Engineer: What is the target, and where does the binder sit on it?

Analyst: It is a BPSL0067 family protein from the Telluria group, and the site consists mostly of loops. Every structure and effect discussed here comes from computational prediction, not measurement.

Engineer: The target sequence is: MSYVYPKASELKGQPVVGSRQCVALVQQYAGAPTTPHWRQGDAVLGNTMLKPGTAIATFVNGRYPSHRHGNHAALYVKQGIDGIYIADQWKSEKKTEISVRFIKAQGKDKRGNYIHASDNADAFFVIE

The starting design, an 89-residue minibinder, is: QYDWKELGYISRKEAEEIAKQLPPEQREIFFRVLDKANKELGGKYYSSSDVYYAKKLLEMGATEEQIEKIYDNVDGPYSEFIEALKELQ

Computed backbone of the complex, before any changes:
């Protein structure tokens, strides 16, 4: 079961919500549960049947880890050329509004880790 | 018992190998930042993102204080750590 907020692209420019952390966006709008319940679903990049507004995240071995940095969650908007558009937020002094932005596919390094996972379209999977 | 590697952590030994890519004078700063950011791990493990973010920020000329401020105040994607440093410079 995925979590979906169909109007995700319309969030651009609206105030950040909750704790201002990325996870708060998908929890508040798409009804995603707390992060320990998240399971890694299908890859997002190239999944042309994926519903706009589907909650997506980076995962480590099928789980959303409690690392301080490097994890990311967003609402999927659409495919682009060699990347995806996402609606997201994060906690920073200047981040006052929800963004809709493009992130490109960046692949993996020689150790098999996603290059800059939180900005890498290859690193995102459906939250289930 | 957790398998820290499976959870996306880098051992101190592995971080030492990565730190060899930094000038010697930056390696001490690198570990001070990482030990503080991953305090609960007792200097034995570090999140992989923190390791590579600290290395990159140092390569861009960040001071220890700037990295600590960024780590404390930015909870965003990789690109936001880079942009936060540019704004401080």
């Amino acid at each position: 079961m995925s979590y979906v907020y169909p109007k995700a692209s319309e969030l651009k420019g609206q105030p950040v919500v909750g704790s201002r952390q990325c996870v708060a966006l998908v929890q508040q709008y798409a009804g995603a549960p707390t992060t320990p319940h998240w399971r890694q679903g299908d890859a997002v990049l190239g999944n042309t049947m994926l519903k706009p507004g589907t909650a997506i995240a980076t995962f480590v071995n099928g789980r959303y880890p409690s690392h301080r940095h490097g994890n990311h969650a967003a609402l999927y908007v659409k495919q682009g050329i060699d990347g995806i558009y996402i609606a997201d937020q994060w906690k920073s002094e200047k981040k006052t509004e929800i963004s809709v932005r493009f992130i490109k596919a960046q692949g993996k390094d020689k150790r098999g880790n996603y290059i800059h996972a939180s900005d890498n379209a290859d690193a995102f999977f459906v939250i289930e | 018992q957790y398998d820290w590697k499976e959870l996306g952590y880098i051992s101190r030994k592995e971080a030492e190998e990565i730190a060899k890519q930094l000038p010697p004078e930056q390696r001490e700063i690198f570990f001070r930042v990482l030990d503080k950011a991953n305090k609960e791990l007792g200097g034995k493990y570090y999140s992989s993102s923190d390791v590579y973010y600290a290395k990159k920020l140092l390569e861009m000329g960040a001071t220890e204080e700037q990295i600590e401020k960024i780590y404390d105040n930015v909870d965003g994607p990789y690109s936001e750590f880079i942009e936060a440093l540019k704004e401080l410079q």

Each candidate alters the parent sequence, meaning the best binder design so far. Is P77N+S79E+E87K predicted to bind better or worse than the start?

Analyst: Far worse. In the parent, P77 rests against target W90 and S118, S79 hydrogen-bonds to target D119, and E87 forms a salt bridge with target K94. The candidate cannot be placed reliably. Repulsion may contribute, since both E79 and K87 would face like charges.

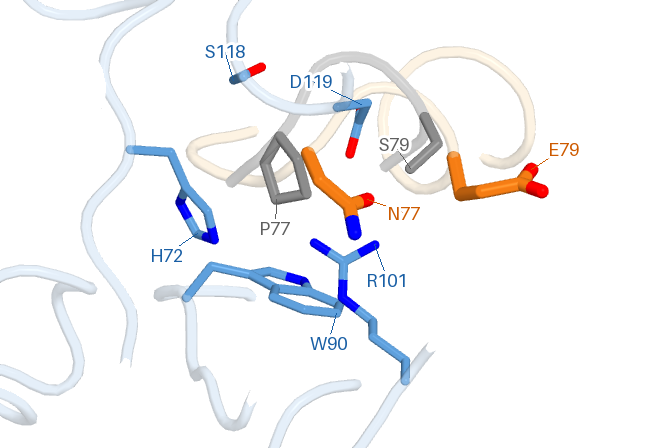
P77N and S79E near target W90, S118 and D119, with old side chains gray, new ones orange and target residues blue. Throughout, dashed lines are the polar contacts of just the one model drawn; a bond that most other predictions lack is treated as absent in the text.

Engineer: Which describes Y71F+P77S, a stronger predicted binder or a weaker one?

Analyst: A far weaker one, with no dependable binding position. Binder Y71, in helix 4, lies against target H69, and phenylalanine keeps that ring without its hydroxyl. Serine gives up the proline ring that meets target W90 and may loosen the binder loop, though neither substitution is isolated.

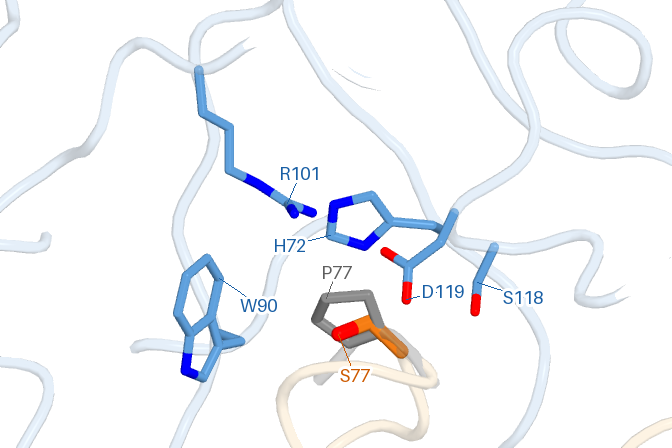
P77S near target H72, W90 and S118.

Engineer: Does Y71F+E87K raise, lower or preserve predicted binding?

Analyst: It lowers it sharply, and the new contacts are uncertain. Alongside the hydroxyl loss near target H69, binder helix 5 trades its salt bridge to target K94 for a potentially repulsive lysine.

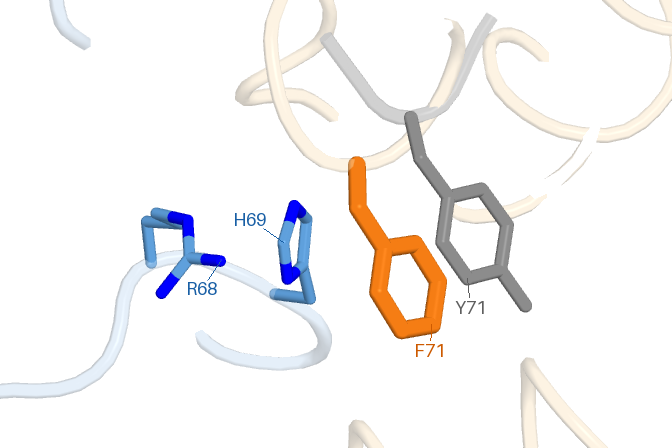
Y71F beside target R68 and H69.

Engineer: Is K39E+Y71F+E87Q expected to be a stronger binder?

Analyst: No, a weaker one, again without a reliable placement. Binder loop residue K39 has no consistent target partner. Glutamine at 87 can neither form a salt bridge with target K94 nor repel it, which might explain a milder decline than with lysine, although K39E clouds the comparison.

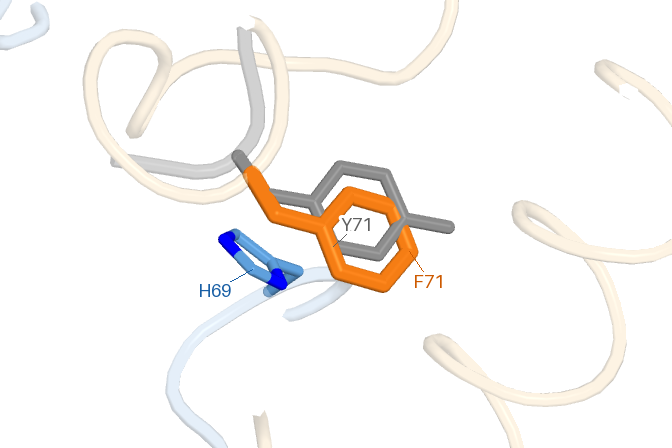
Y71F beside target H69.

Engineer: Would Y71H+Y78K+E87M bind better or worse in the model?

Analyst: Far worse, and its position is unresolved. Histidine offers target H69 a smaller, more polar ring, lysine replaces the aromatic ring lying against target H116, and methionine removes the charge paired with target K94. Any of these could matter.

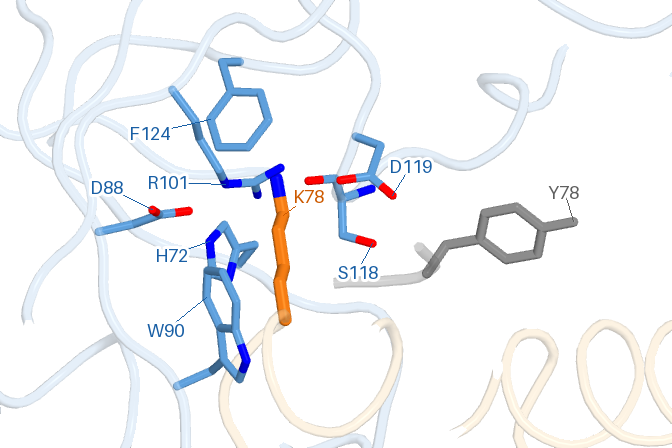
Y78K, laid onto the earlier design's pose, near target W90, R101, S118 and D119.

Engineer: Is Y52V+E80M a stronger or a weaker predicted binder?

Analyst: Neither; it is about equivalent, so the parent stays. Binder Y52 only grazes target R111, and valine makes no lasting contact. Methionine at 80 loses glutamate's hydrogen bond to target W90 but still lies against it, suggesting that packing may suffice there. Elsewhere, binder P77 gains contact with target H72, while binder E14 loses its salt bridge to target R111.

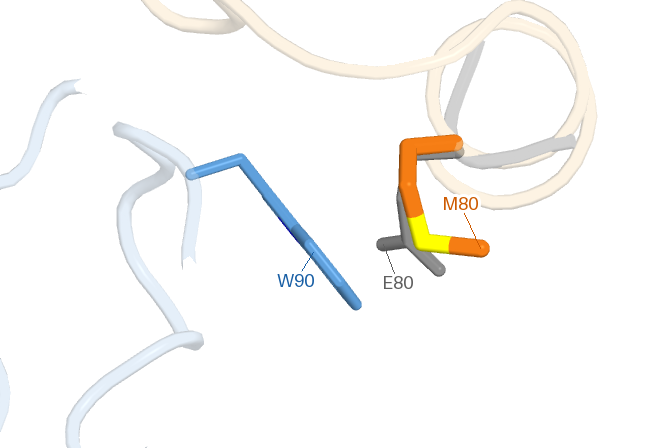
E80M beside target W90.

Engineer: What does S49F+A62V+F81I do to predicted binding?

Analyst: It lowers it greatly, leaving no trustworthy arrangement. Binder S49, in helix 3, skims target H69 and G70, where phenylalanine may be too bulky. F81I removes an aromatic neighbor of target H69, while binder A62 has no regular contact to lose.

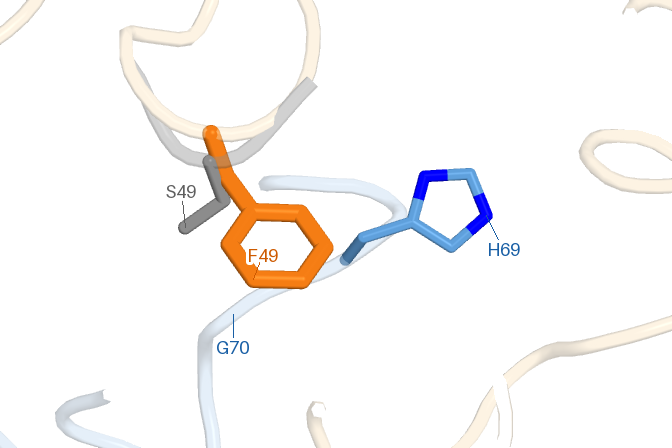
S49F near target H69 and G70.

Engineer: Is L7N+I10Y+Y71F predicted to be a stronger binder?

Analyst: Yes, stronger, and it becomes the parent sequence. Binder loop residue N7 keeps the backbone hydrogen bond to target H67 and adds a hydrogen bond to target N61. In strand 1, where I10 has no steady partner, Y10 leans on target R111 and hydrogen-bonds to N113. Binder F71 retains its contacts with target H69 and adds a backbone bond to R68. The added polar contacts plausibly help, and Y71F is evidently tolerable in this company.

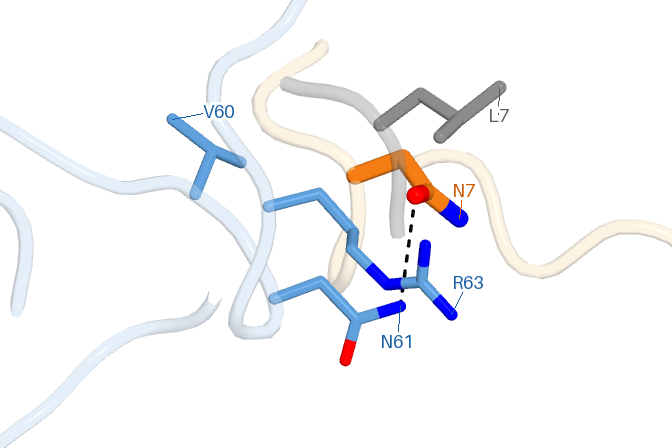
L7N near target V60, N61 and R63.

Engineer: Against that parent, is N7L+A37G+S79L expected to bind better or worse?

Analyst: Worse. Leucine at 7 loses the bond to target N61. Leucine at 79 contacts target R101 and D119 and keeps the backbone bond to D119, but loses serine's other hydrogen bond to it. These polar surroundings may suit leucine poorly. Binder G37 brushes target R68 and could also destabilize helix 2.

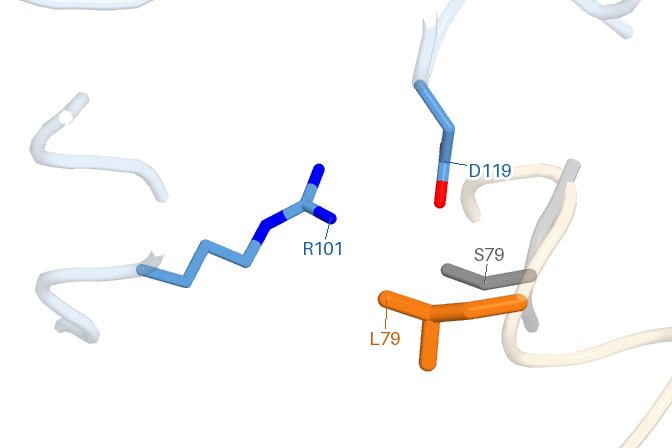
S79L near target R101 and D119.

Engineer: Does Y53A+F71Y come out stronger or weaker in the prediction?

Analyst: Weaker. Alanine loses Y53's packing against target H69 and its hydrogen bond to S118. Tyrosine at 71 keeps its contacts with target H69 but loses the backbone bond to R68. The binder shifts, and its D72 loses a salt bridge to target R68. Reduced support around H69 is a plausible cause.

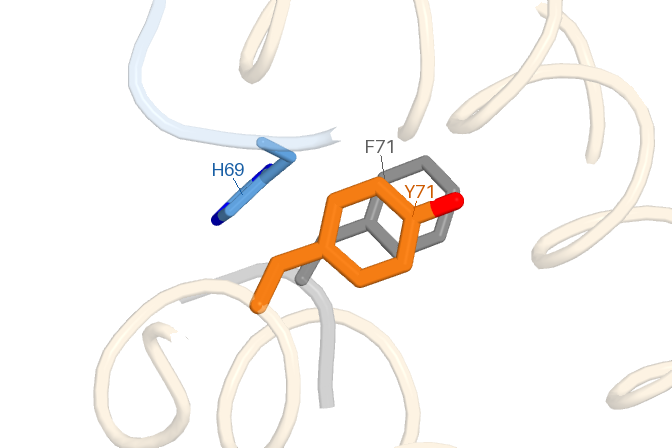
F71Y beside target H69.

Engineer: Does E6R+Y78F raise, lower or preserve modelled binding?

Analyst: It lowers it. Binder position 6 leaves target N61 for a backbone bond to R111, and binder N7 and Y9 lose contacts with target H67. Phenylalanine at 78 keeps the contacts with target H116 and S118 and adds a backbone bond to D119, so the rearrangement around R6 seems the likelier cause.

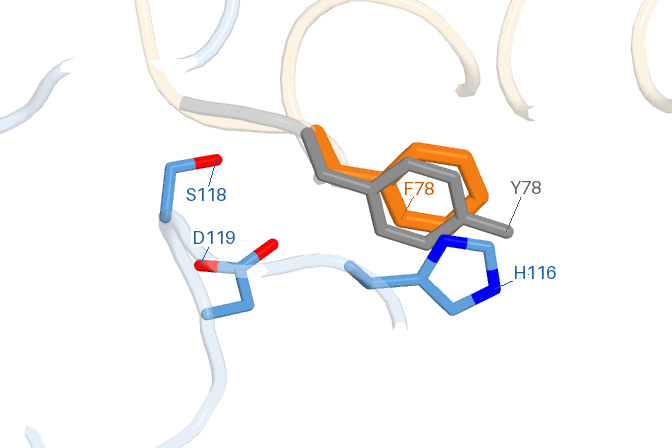
Y78F near target H116, S118 and D119.

Engineer: Is P77S+Y78P a stronger predicted binder?

Analyst: No, a far weaker one, whose placement is uncertain. The parent's P77 nestles among target H72, W90 and S118, while its Y78 meets target H116 and makes a backbone bond to S118. Both side chains are replaced, and proline at 78 has no backbone NH to donate, which may compound the loss.

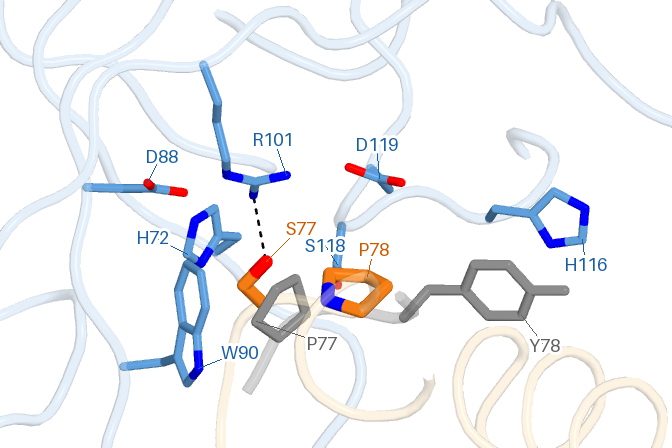
P77S and Y78P near target H72, W90, H116 and S118.

Engineer: Would K5S+S48I be expected to bind better or worse?

Analyst: Far better, and both substitutions carry forward into the parent sequence. Binder loop residue K5 presses against target R111, positive beside positive, whereas serine makes no persistent contact. Position 48 only brushes target N113 before and after, and binder Y53 loses its bond to target S118. Relief of repulsion is the likeliest explanation, though K5S is never seen alone.

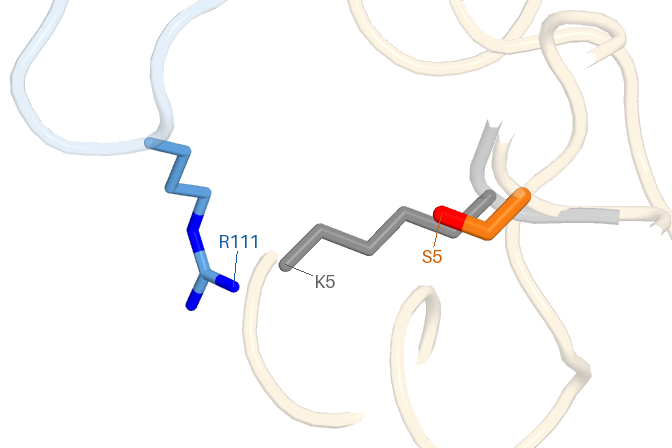
K5S near target R111.

Engineer: Which fits W4Y+L41G+L57F, stronger or weaker predicted binding?

Analyst: Neither; it is about the same, and the parent is kept. None of these binder positions touches the target consistently, before or after. Nearby changes may offset each other: binder D50 gains packing with target H69, for example, while binder Y9 loses a hydrogen bond to target H67.

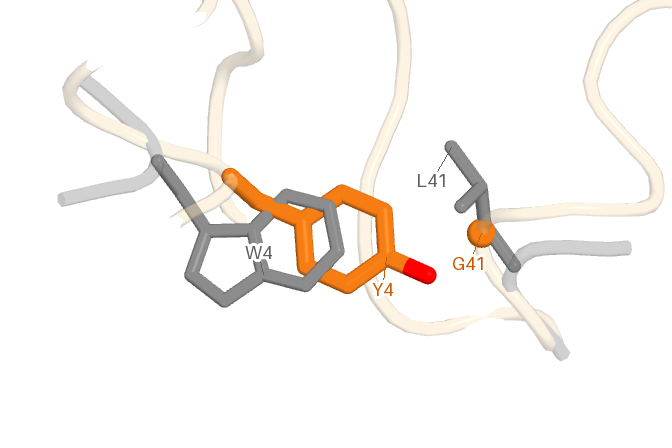
W4Y and L41G, with no target residue close enough to be drawn.

Engineer: How does N7E+S79D affect predicted binding?

Analyst: It lowers it severely, and no arrangement is convincing. In this parent, N7 has a backbone bond to target H67, and S79 bonds to target D119. Aspartate at 79 would replace a hydrogen-bond donor with an acid facing another acid, a likely penalty, though N7E may also contribute.

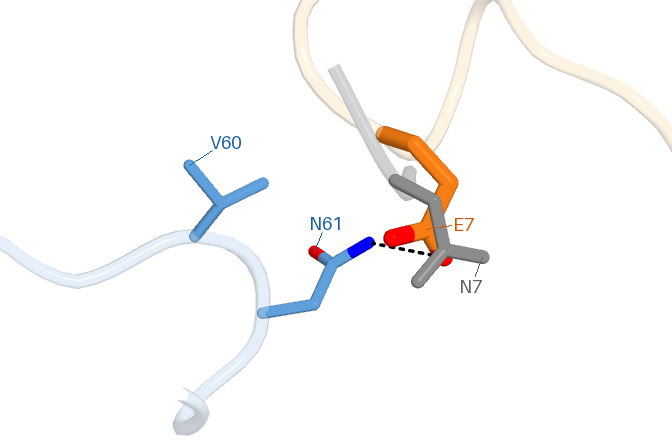
N7E near target V60 and N61.

Engineer: Is D75Y+F81L stronger in the model?

Analyst: No, it is far weaker. Binder loop residue D75 bonds backbone to backbone with target K91, whereas tyrosine merely grazes target R68, W90 and K91. Leucine at 81 scarcely reaches target H69, which phenylalanine packs against. Binder D72 also loses its backbone bond to target R68, so several losses probably add up.

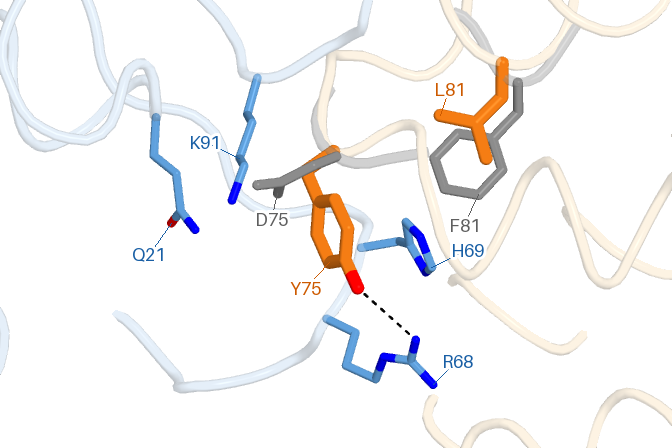
D75Y and F81L near target R68, H69 and K91.

Engineer: Is F71L+D72Q+D75I predicted to bind better or worse?

Analyst: Far worse. Leucine at 71 preserves the contacts with target R68 and H69. However, glutamine at 72 loses the backbone bond to target R68, and isoleucine at 75 exchanges the backbone bond to target K91 for packing. Removing two acids near these basic residues may be the main cost, despite new contacts with target D109 and R111.

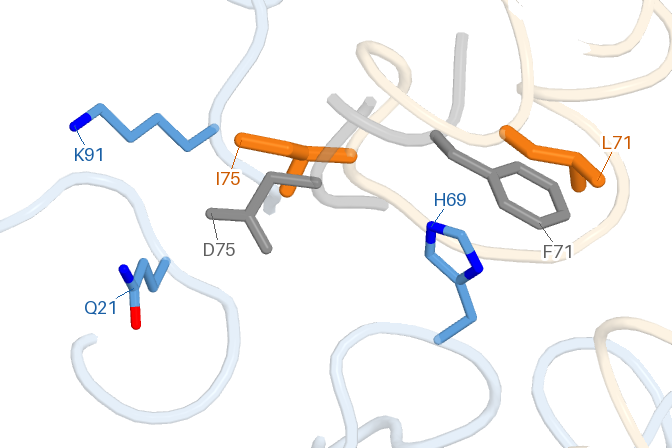
F71L and D75I near target Q21, H69 and K91.

Engineer: Which design is best overall?

Analyst: The one carrying K5S+L7N+I10Y+S48I+Y71F, which has a confidently modelled interface and is predicted to bind far better than the start. Its sequence is: QYDWSENGYYSRKEAEEIAKQLPPEQREIFFRVLDKANKELGGKYYSISDVYYAKKLLEMGATEEQIEKIFDNVDGPYSEFIEALKELQ

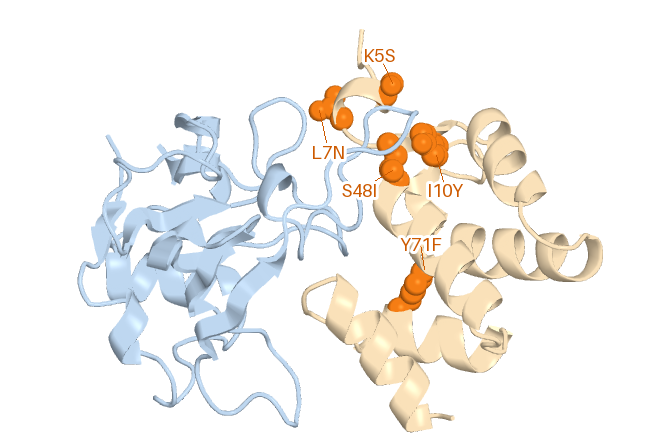
The whole final complex, with the target pale blue, the binder pale orange and side chains that differ from the start as orange spheres.

Engineer: What does this target want from a binder?

Analyst: The predictions favor surrounding target H69 with aromatic binder residues, Y53, F71 and F81, plus a hydrogen bond from D50. In a second patch, they favor binder P77 against target H72 and W90, an aromatic ring at 78 against target H116, and a small donor such as S79 for target D119. Binder position 80 appears to accept glutamate or methionine.

They also favor binder acids at 72, 75 and 87, near target R68, K91 and K94 respectively. Toward the binder's N-terminus, the preferred combination is a small neutral residue at 5, asparagine at 7 and tyrosine at 9 along target H67, and tyrosine at 10 reaching target N113.

Because the substitutions come in groups, each preference is an inference. On that basis, avoid positive charge facing target R111 or K94, negative charge facing target D119, and the loss of the binder's rings at 53, 77, 78 and 81.